Side-chain changes in a minibinder for an EF-hand domain pair

The target was an EF-hand domain pair from Hexamita inflata: MQQQHILEMFNQLQQNDKVTQQQFIELLNQFLGLNVNQLILQNVCKLIKADQLIDYSQFDKLLYIFSSYNNDQKLAYFYALDNKTLLIGKTELFLIMEHIKIHLSQAALFKLFEMFSVDGALSPSSFLLLYDYVLKMASMK

The starting design was a minibinder of 67 residues: SQDEEDVAAVEALVEQGEKYAAEGGPNSVIVDMLEDVLYIAAKSPGVSLELQKEAFDRFMNILDANQ

A model of the two together, with the target as the first chain:
Amino acid sequence: MQQQHILEMFNQLQQNDKVTQQQFIELLNQFLGLNVNQLILQNVCKLIKADQLIDYSQFDKLLYIFSSYNNDQKLAYFYALDNKTLLIGKTELFLIMEHIKIHLSQAALFKLFEMFSVDGALSPSSFLLLYDYVLKMASMK
Amino acid sequence: SQDEEDVAAVEALVEQGEKYAAEGGPNSVIVDMLEDVLYIAAKSPGVSLELQKEAFDRFMNILDANQ
């Protein structure tokens, strides 16, 4: 049912099986009551390797991200890579840190991951704590 | 015995970081010391996760006070 509704929204907007980022922003803000600007969308699209034209798979993923992120861009990055499991691993953390251009060594990032993870995974709350510490460390270098 | 040296090195870095901060040393050097702790922990099974967390917390307290 939810998947059928998402497909119907995509099909109302699509041309050649693609939706523009501007069409997507209008959908989010006007019909779903979200407050997403173009810069936030572009940053998330870069992380998930989407361009200005969004196919259905990317549309569905972006809808998940922006319905879940609670106006916190850090959480948008988490939901971009959690595959709807509410957990991310070391690889996903490193992709996010590379995306935001953090200048800490891989060894340091790995040990920070170990400190904040449970069974090799980060929850959203653990990720937010780690993210804030990493930003603090990077900003002071 | 390498494990004991690594534990002592971590403990020394924390004490050095606290002293350096008290002397007004720049935060960039304090972060470098913390990264050294994390490097030692990455290669040393003798540095327990509990010690790593304690050292991390003490360094974060230093950095918060210097904001």

The site was a mostly helical surface of the target, where Leu112, Met115, Phe116, Tyr133, Met137 and Met140 offered hydrophobic contacts alongside the positive charges of Lys111, Lys136 and Lys141. The binder lay against it with its second and third helices. All structures and binding effects here were computed, not measured, and may be mistaken.

Every change was made in the binder, and each mutant was built from and compared with the best design so far, called the reference.

The first mutant combined serine 28 to glycine in the second helix with methionine 60 to aspartate, leucine 63 to methionine and aspartate 64 to glutamate in the third. The set was predicted to be tolerated, with no real gain. Asp60 traded packing on the target's Tyr133 and Met137 for a hydrogen bond to Tyr133, which Met63 also reached. Gly28 and Glu64 preserved the existing polar links, and Asp32 gained a salt bridge to the target's Lys141, but some packing on Leu112 and Met115 disappeared. Gains and losses may have cancelled.

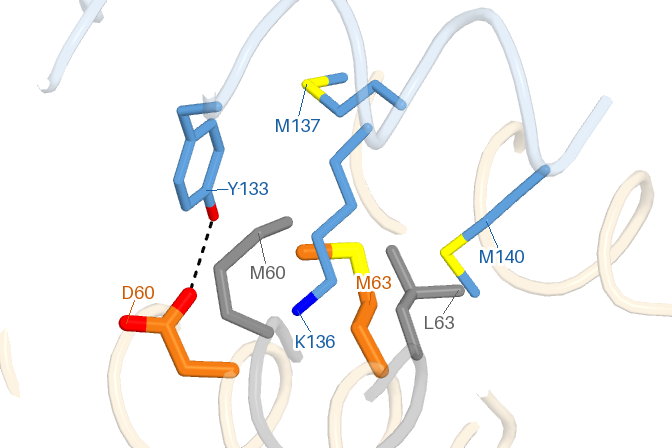
Leucine 63 to methionine and methionine 60 to aspartate by the target's Tyr133, Lys136, Met137 and Met140, with old side chains gray, new ones orange and target residues blue. Only one of the repeated predictions is pictured each time, with dashes for its possible hydrogen bonds; the discussion ignores those that don't recur across predictions.

Changing serine 28 to asparagine was predicted to be harmless and left the reference in place. Both residues rested on the target's Lys141 and hydrogen-bonded to Met140. That bond joined two backbones, which probably explains why serine, asparagine and glycine could all make it.

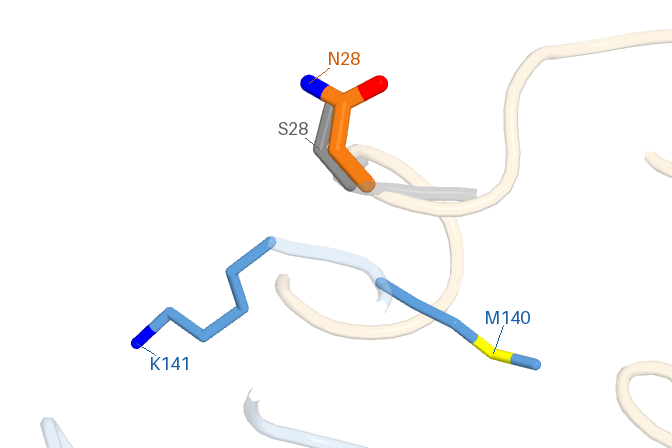
Serine 28 to asparagine beside the target's Met140 and Lys141.

Alanine 42 to tyrosine, in the second helix, gave a far better predicted binder. Alanine had reached only the target's Lys111, whereas tyrosine also lay against Ala107 and Phe110. The broad ring presumably covered surface that a methyl group left exposed. This mutant became the reference, and Tyr42 was carried forward.

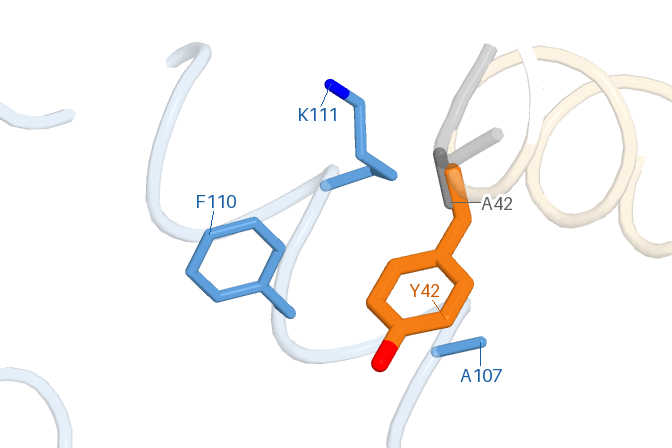
Alanine 42 to tyrosine with the target's Ala107, Phe110 and Lys111.

Leucine 38 to proline, in the same helix, was predicted to be severely damaging. Leucine had nestled against the target's Ala108, Lys111 and Leu112, and the mutant could not be placed reliably. Proline probably both removed that packing and disturbed the helix, since it has no backbone amide hydrogen to donate.

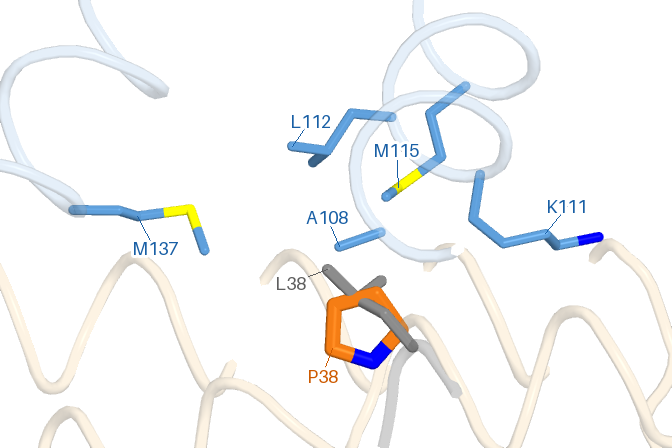
Leucine 38 to proline, overlaid on the reference pose, near the target's Ala108, Lys111 and Leu112.

Another mutant joined asparagine 27 to methionine, serine 28 to methionine, leucine 38 to glycine and aspartate 64 to glutamine. It was a much poorer predicted binder, with no dependable binding arrangement. Glycine removed the side chain that had met the target's Leu112, and glutamine lacked the charge for a salt bridge to Lys136, but the blame could not be divided among the changes.

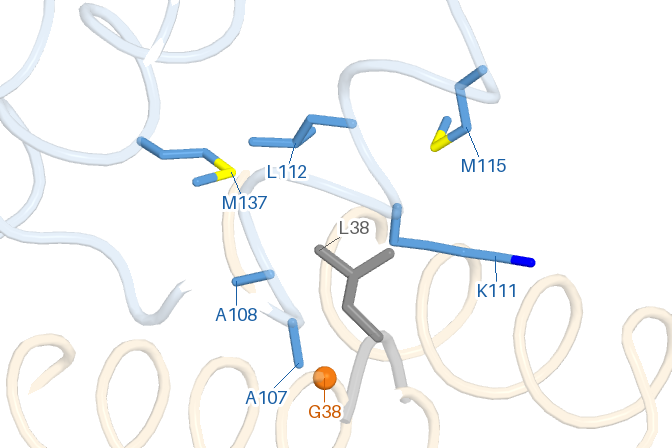
Leucine 38 to glycine near the target's Ala108, Lys111 and Leu112.

Proline 45 to glutamate was predicted to make essentially no difference, and was not kept. Neither residue made lasting contact with the target from this binder loop, so the new charge apparently had no partner.

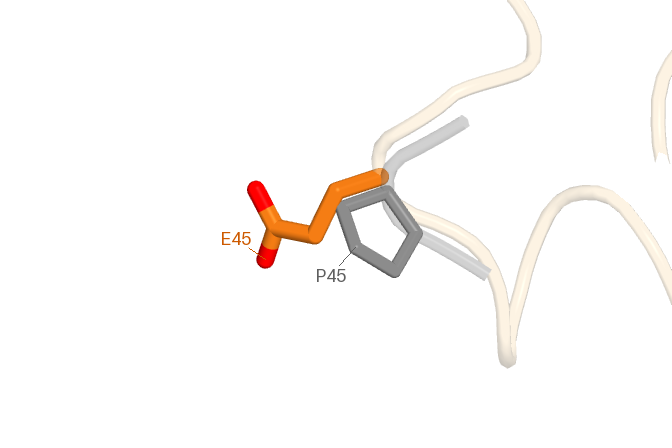
Proline 45 to glutamate, with no target residue near enough to draw.

With methionine 60 to tryptophan, the prediction was for a poorer binder. Tryptophan kept methionine's contacts with the target's Tyr133 and Met137 and added Lys136, but the binder's Ser28 lost its backbone bond to Met140. The rigid, bulky ring may have nudged the helices out of position.

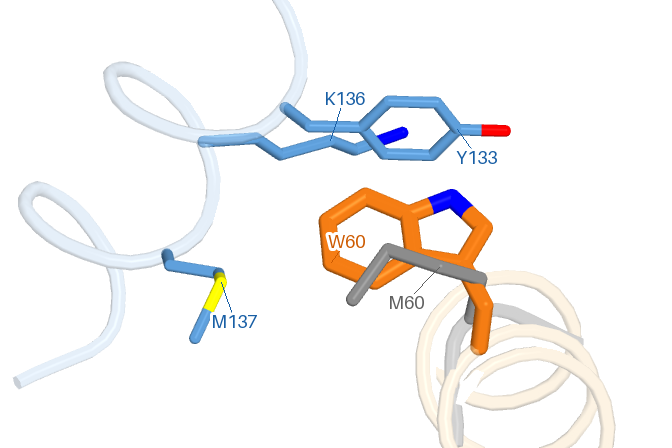
Methionine 60 to tryptophan among the target's Tyr133, Lys136 and Met137.

Together, serine 28 to arginine, leucine 38 to glutamine, glutamine 52 to phenylalanine and phenylalanine 56 to tryptophan were predicted to be very harmful. The model found no convincing way to seat this mutant. In the reference, Phe56 of the third helix had fitted among the target's Leu112, Met115, Phe116 and Tyr133, and Gln52 had hydrogen-bonded to the backbone of Lys111. Crowding at 56, polarity at 38 or either of the other changes could have contributed.

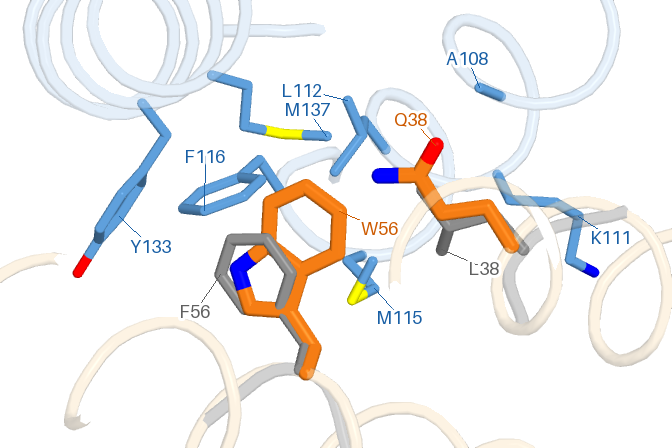
Phenylalanine 56 to tryptophan and leucine 38 to glutamine, overlaid on the reference pose, near the target's Leu112, Met115, Phe116 and Tyr133.

Aspartate 64 to tyrosine, near the end of the third helix, was predicted to be tolerated without improving on the reference. The salt bridge to the target's Lys136 gave way to packing on Lys136 and Tyr133, while the binder's Leu63 slipped off Met140. Ring contact seemed a roughly even exchange for the charge pair.

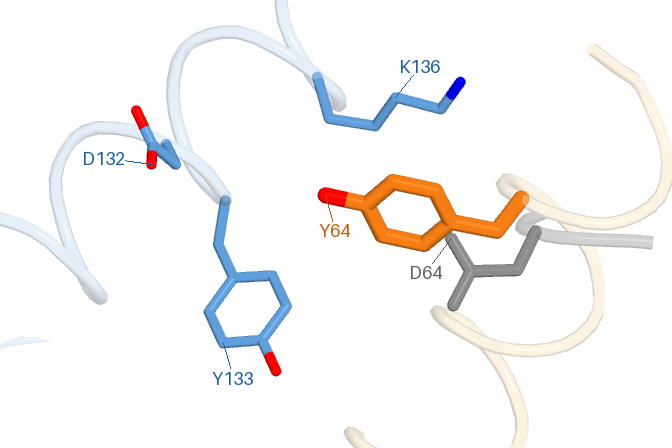
Aspartate 64 to tyrosine beside the target's Asp132, Tyr133 and Lys136.

The change from glutamate 35 to lysine, in the second helix, produced a far poorer predicted binder. Glutamate had rested on the target's Leu104 and formed a salt bridge with Lys141. Reversing the charge likely turned attraction into repulsion, and the modelled placement became uncertain.

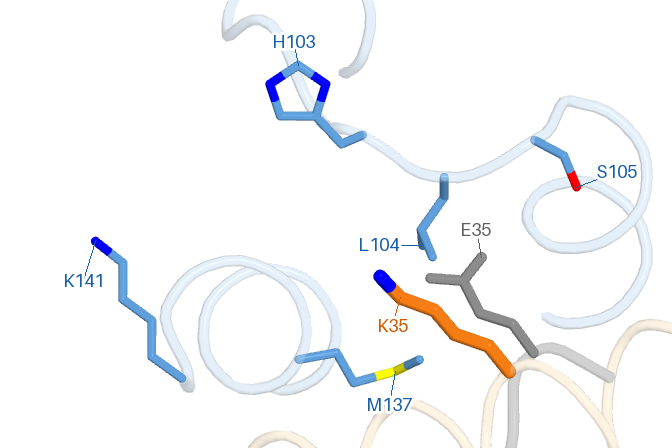
Glutamate 35 to lysine near the target's Leu104, Ser105 and Lys141.

Leucine 34 to phenylalanine, leucine 38 to glycine, phenylalanine 56 to methionine and glutamine 67 to methionine were jointly predicted to be highly damaging. The binder settled in a different pose. Phe34 and Met56 left the original hydrophobic patch for the target's Phe94, with Met56 also on Thr91. Gly38 held no stable contact, and position 67, at the binder's tip, left Met140 and merely brushed Phe110. Reshaping several packing residues at once probably spoiled the original fit.

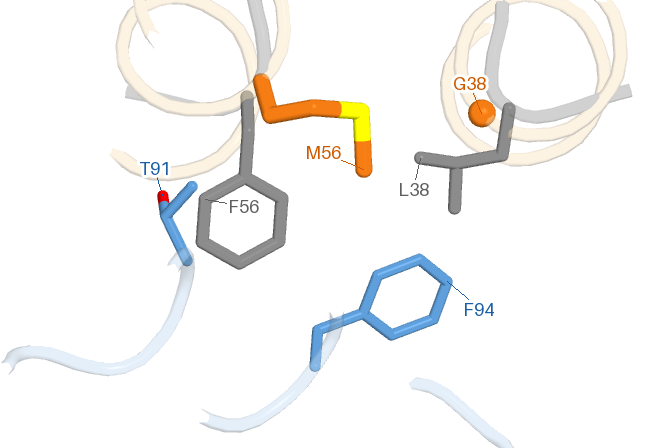
Phenylalanine 56 to methionine and leucine 38 to glycine, with the reference binder overlaid on the mutant's pose and the target's Thr91 and Phe94 drawn.

Glutamate 35 to tyrosine was predicted to be strongly harmful. The ring lay against the target's Leu104, Met137 and Lys141, but the salt bridge was gone and the binder's Val31 lost touch with Met137. Taken with the lysine mutant, this suggested that negative charge mattered more here than added packing.

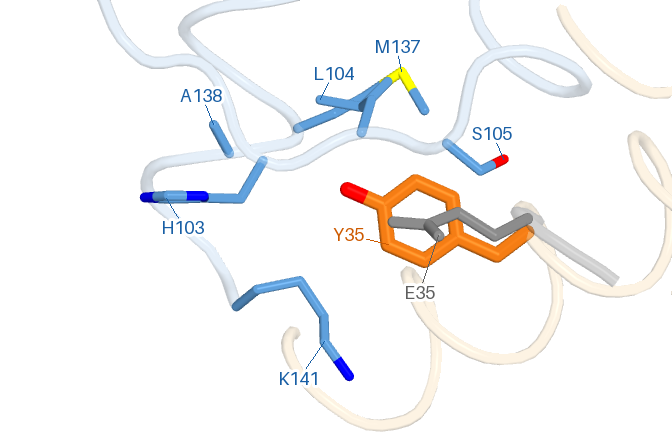
Glutamate 35 to tyrosine among the target's Leu104, Met137 and Lys141.

Leucine 38 to valine made a much poorer predicted binder, and no trustworthy pose emerged. Valine is hydrophobic too, but it is shorter and less suited to a helix. Contact with the target's Ala108, Lys111 and Leu112 seemed to depend on leucine's reach and shape.

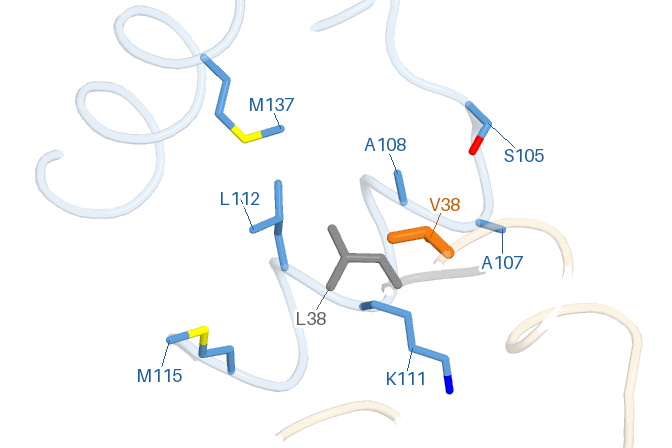
Leucine 38 to valine near the target's Ala108, Lys111 and Leu112.

Alanine 41 to serine, in the second helix, was predicted to be harmful. Both residues only grazed the target's Lys111, so the contacts did not explain the result. Serine's weaker preference for helices was one possibility.

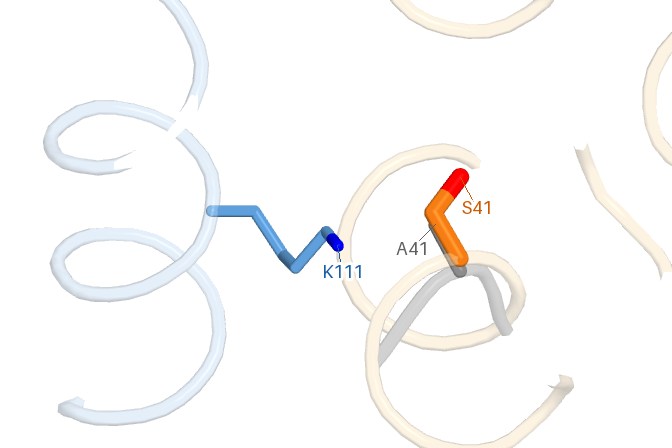
Alanine 41 to serine beside the target's Lys111.

For valine 31 to methionine, also in that helix, the predicted effect was damaging. Valine had touched the target's Met137, Met140 and Lys141, and methionine lost Met140. The binder's Ser28 also gave up its backbone bond and packing, and Met60 parted from Met137. The longer side chain may have propped this end of the interface open.

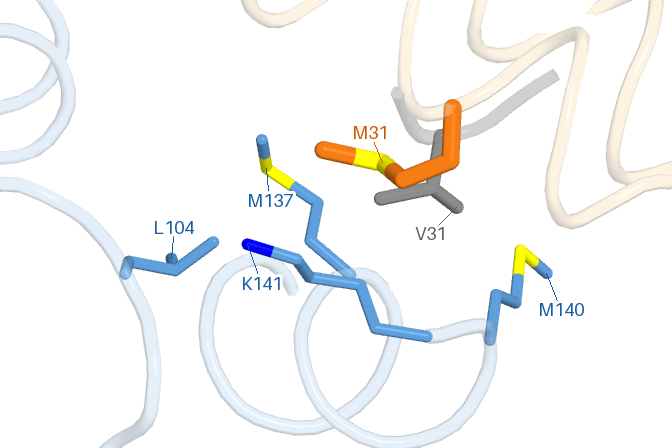
Valine 31 to methionine among the target's Leu104, Met137, Met140 and Lys141.

Glutamine 52 to lysine, in the third helix, yielded a far poorer predicted binder. Glutamine had hydrogen-bonded to the backbone of the target's Lys111 and packed against that residue and Met115. The mutant had no reliable pose, plausibly because it brought a positive charge up against Lys111.

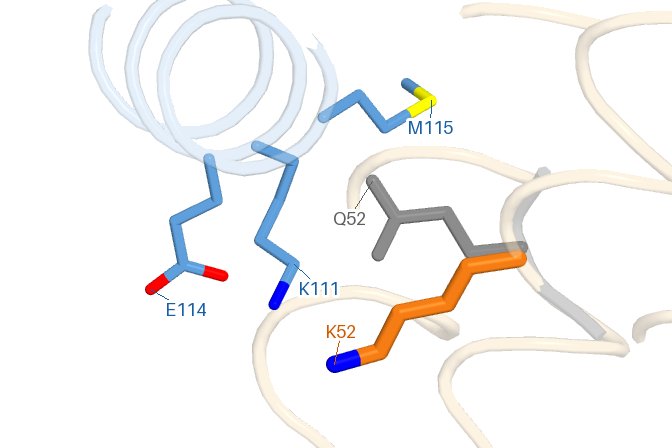
Glutamine 52 to lysine, overlaid on the reference pose, near the target's Lys111, Glu114 and Met115.

A mutant carrying asparagine 27 to leucine, tyrosine 39 to glutamate, glutamine 52 to serine and lysine 53 to glutamine was predicted to be advantageous. In the second helix, Tyr39 had only skimmed the target's Ala107, whereas Glu39 hydrogen-bonded to Ser105 and lay on Ala107 and Ala108. Leu27 kept the contact with Met140, now with a hydrophobic side chain. Ser52 and Gln53 made only faint contacts, so the Gln52 hydrogen bond was dispensable in this setting. The binder's Ala41 also settled onto the target's Lys111, and Tyr42 reached Glu114. No single change could be credited, and all four passed into the new reference.

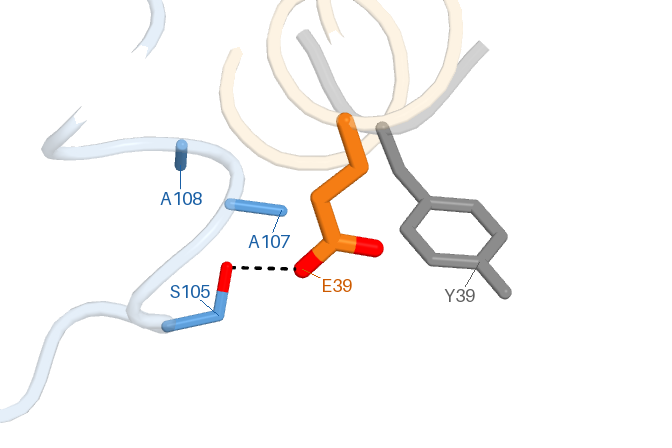
Tyrosine 39 to glutamate with the target's Ser105, Ala107 and Ala108.

Combining leucine 27 to isoleucine, aspartate 32 to leucine, leucine 38 to valine and glutamate 39 to aspartate was predicted to be severely damaging. The binder could no longer be positioned with confidence. Valine at 38 had already done comparable harm alone and may have been enough. The shorter Asp39 might also have fallen short of the target's Ser105, and Leu32 removed a negative charge near Lys141.

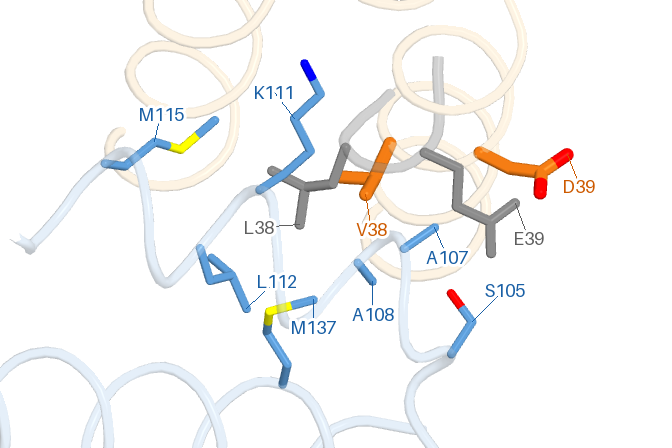
Leucine 38 to valine and glutamate 39 to aspartate near the target's Ser105, Ala107, Ala108 and Leu112.

The best design overall carried Leu27, Glu39, Tyr42, Ser52 and Gln53. It was a far better predicted binder than the start, with a confidently modelled interface.

Its sequence was: SQDEEDVAAVEALVEQGEKYAAEGGPLSVIVDMLEDVLEIAYKSPGVSLELSQEAFDRFMNILDANQ

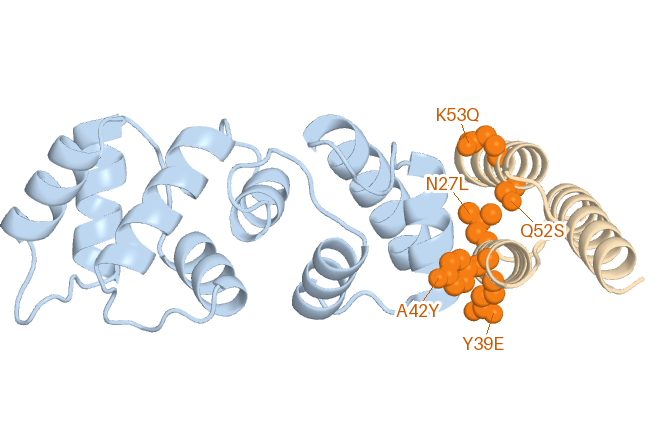
The final complex, with the target pale blue, the binder pale orange and side chains that differ from the start as orange spheres.

The predictions favored a closely fitted hydrophobic center, with the binder's Leu38 against the target's Ala108, Lys111 and Leu112. Phe56 covered the neighboring patch around Met115, Phe116 and Tyr133, although it was never changed alone. On one side, they favored a compact valine at 31 and a glutamate at 35 paired with the target's Lys141. On the other, they favored alanine at 41 and a tyrosine ring at 42 across Ala107, Phe110 and Lys111, the clearest gain from a single change. Glu39, bonded to the target's Ser105, was favored as part of a group, while binder positions 28, 45 and 64 allowed some freedom.

What the predictions argued against was shortening or replacing Leu38, giving up the acid at 35, adding bulk at 31 or 60, and placing a lysine at 35 or 52, where it would face one of the target's own.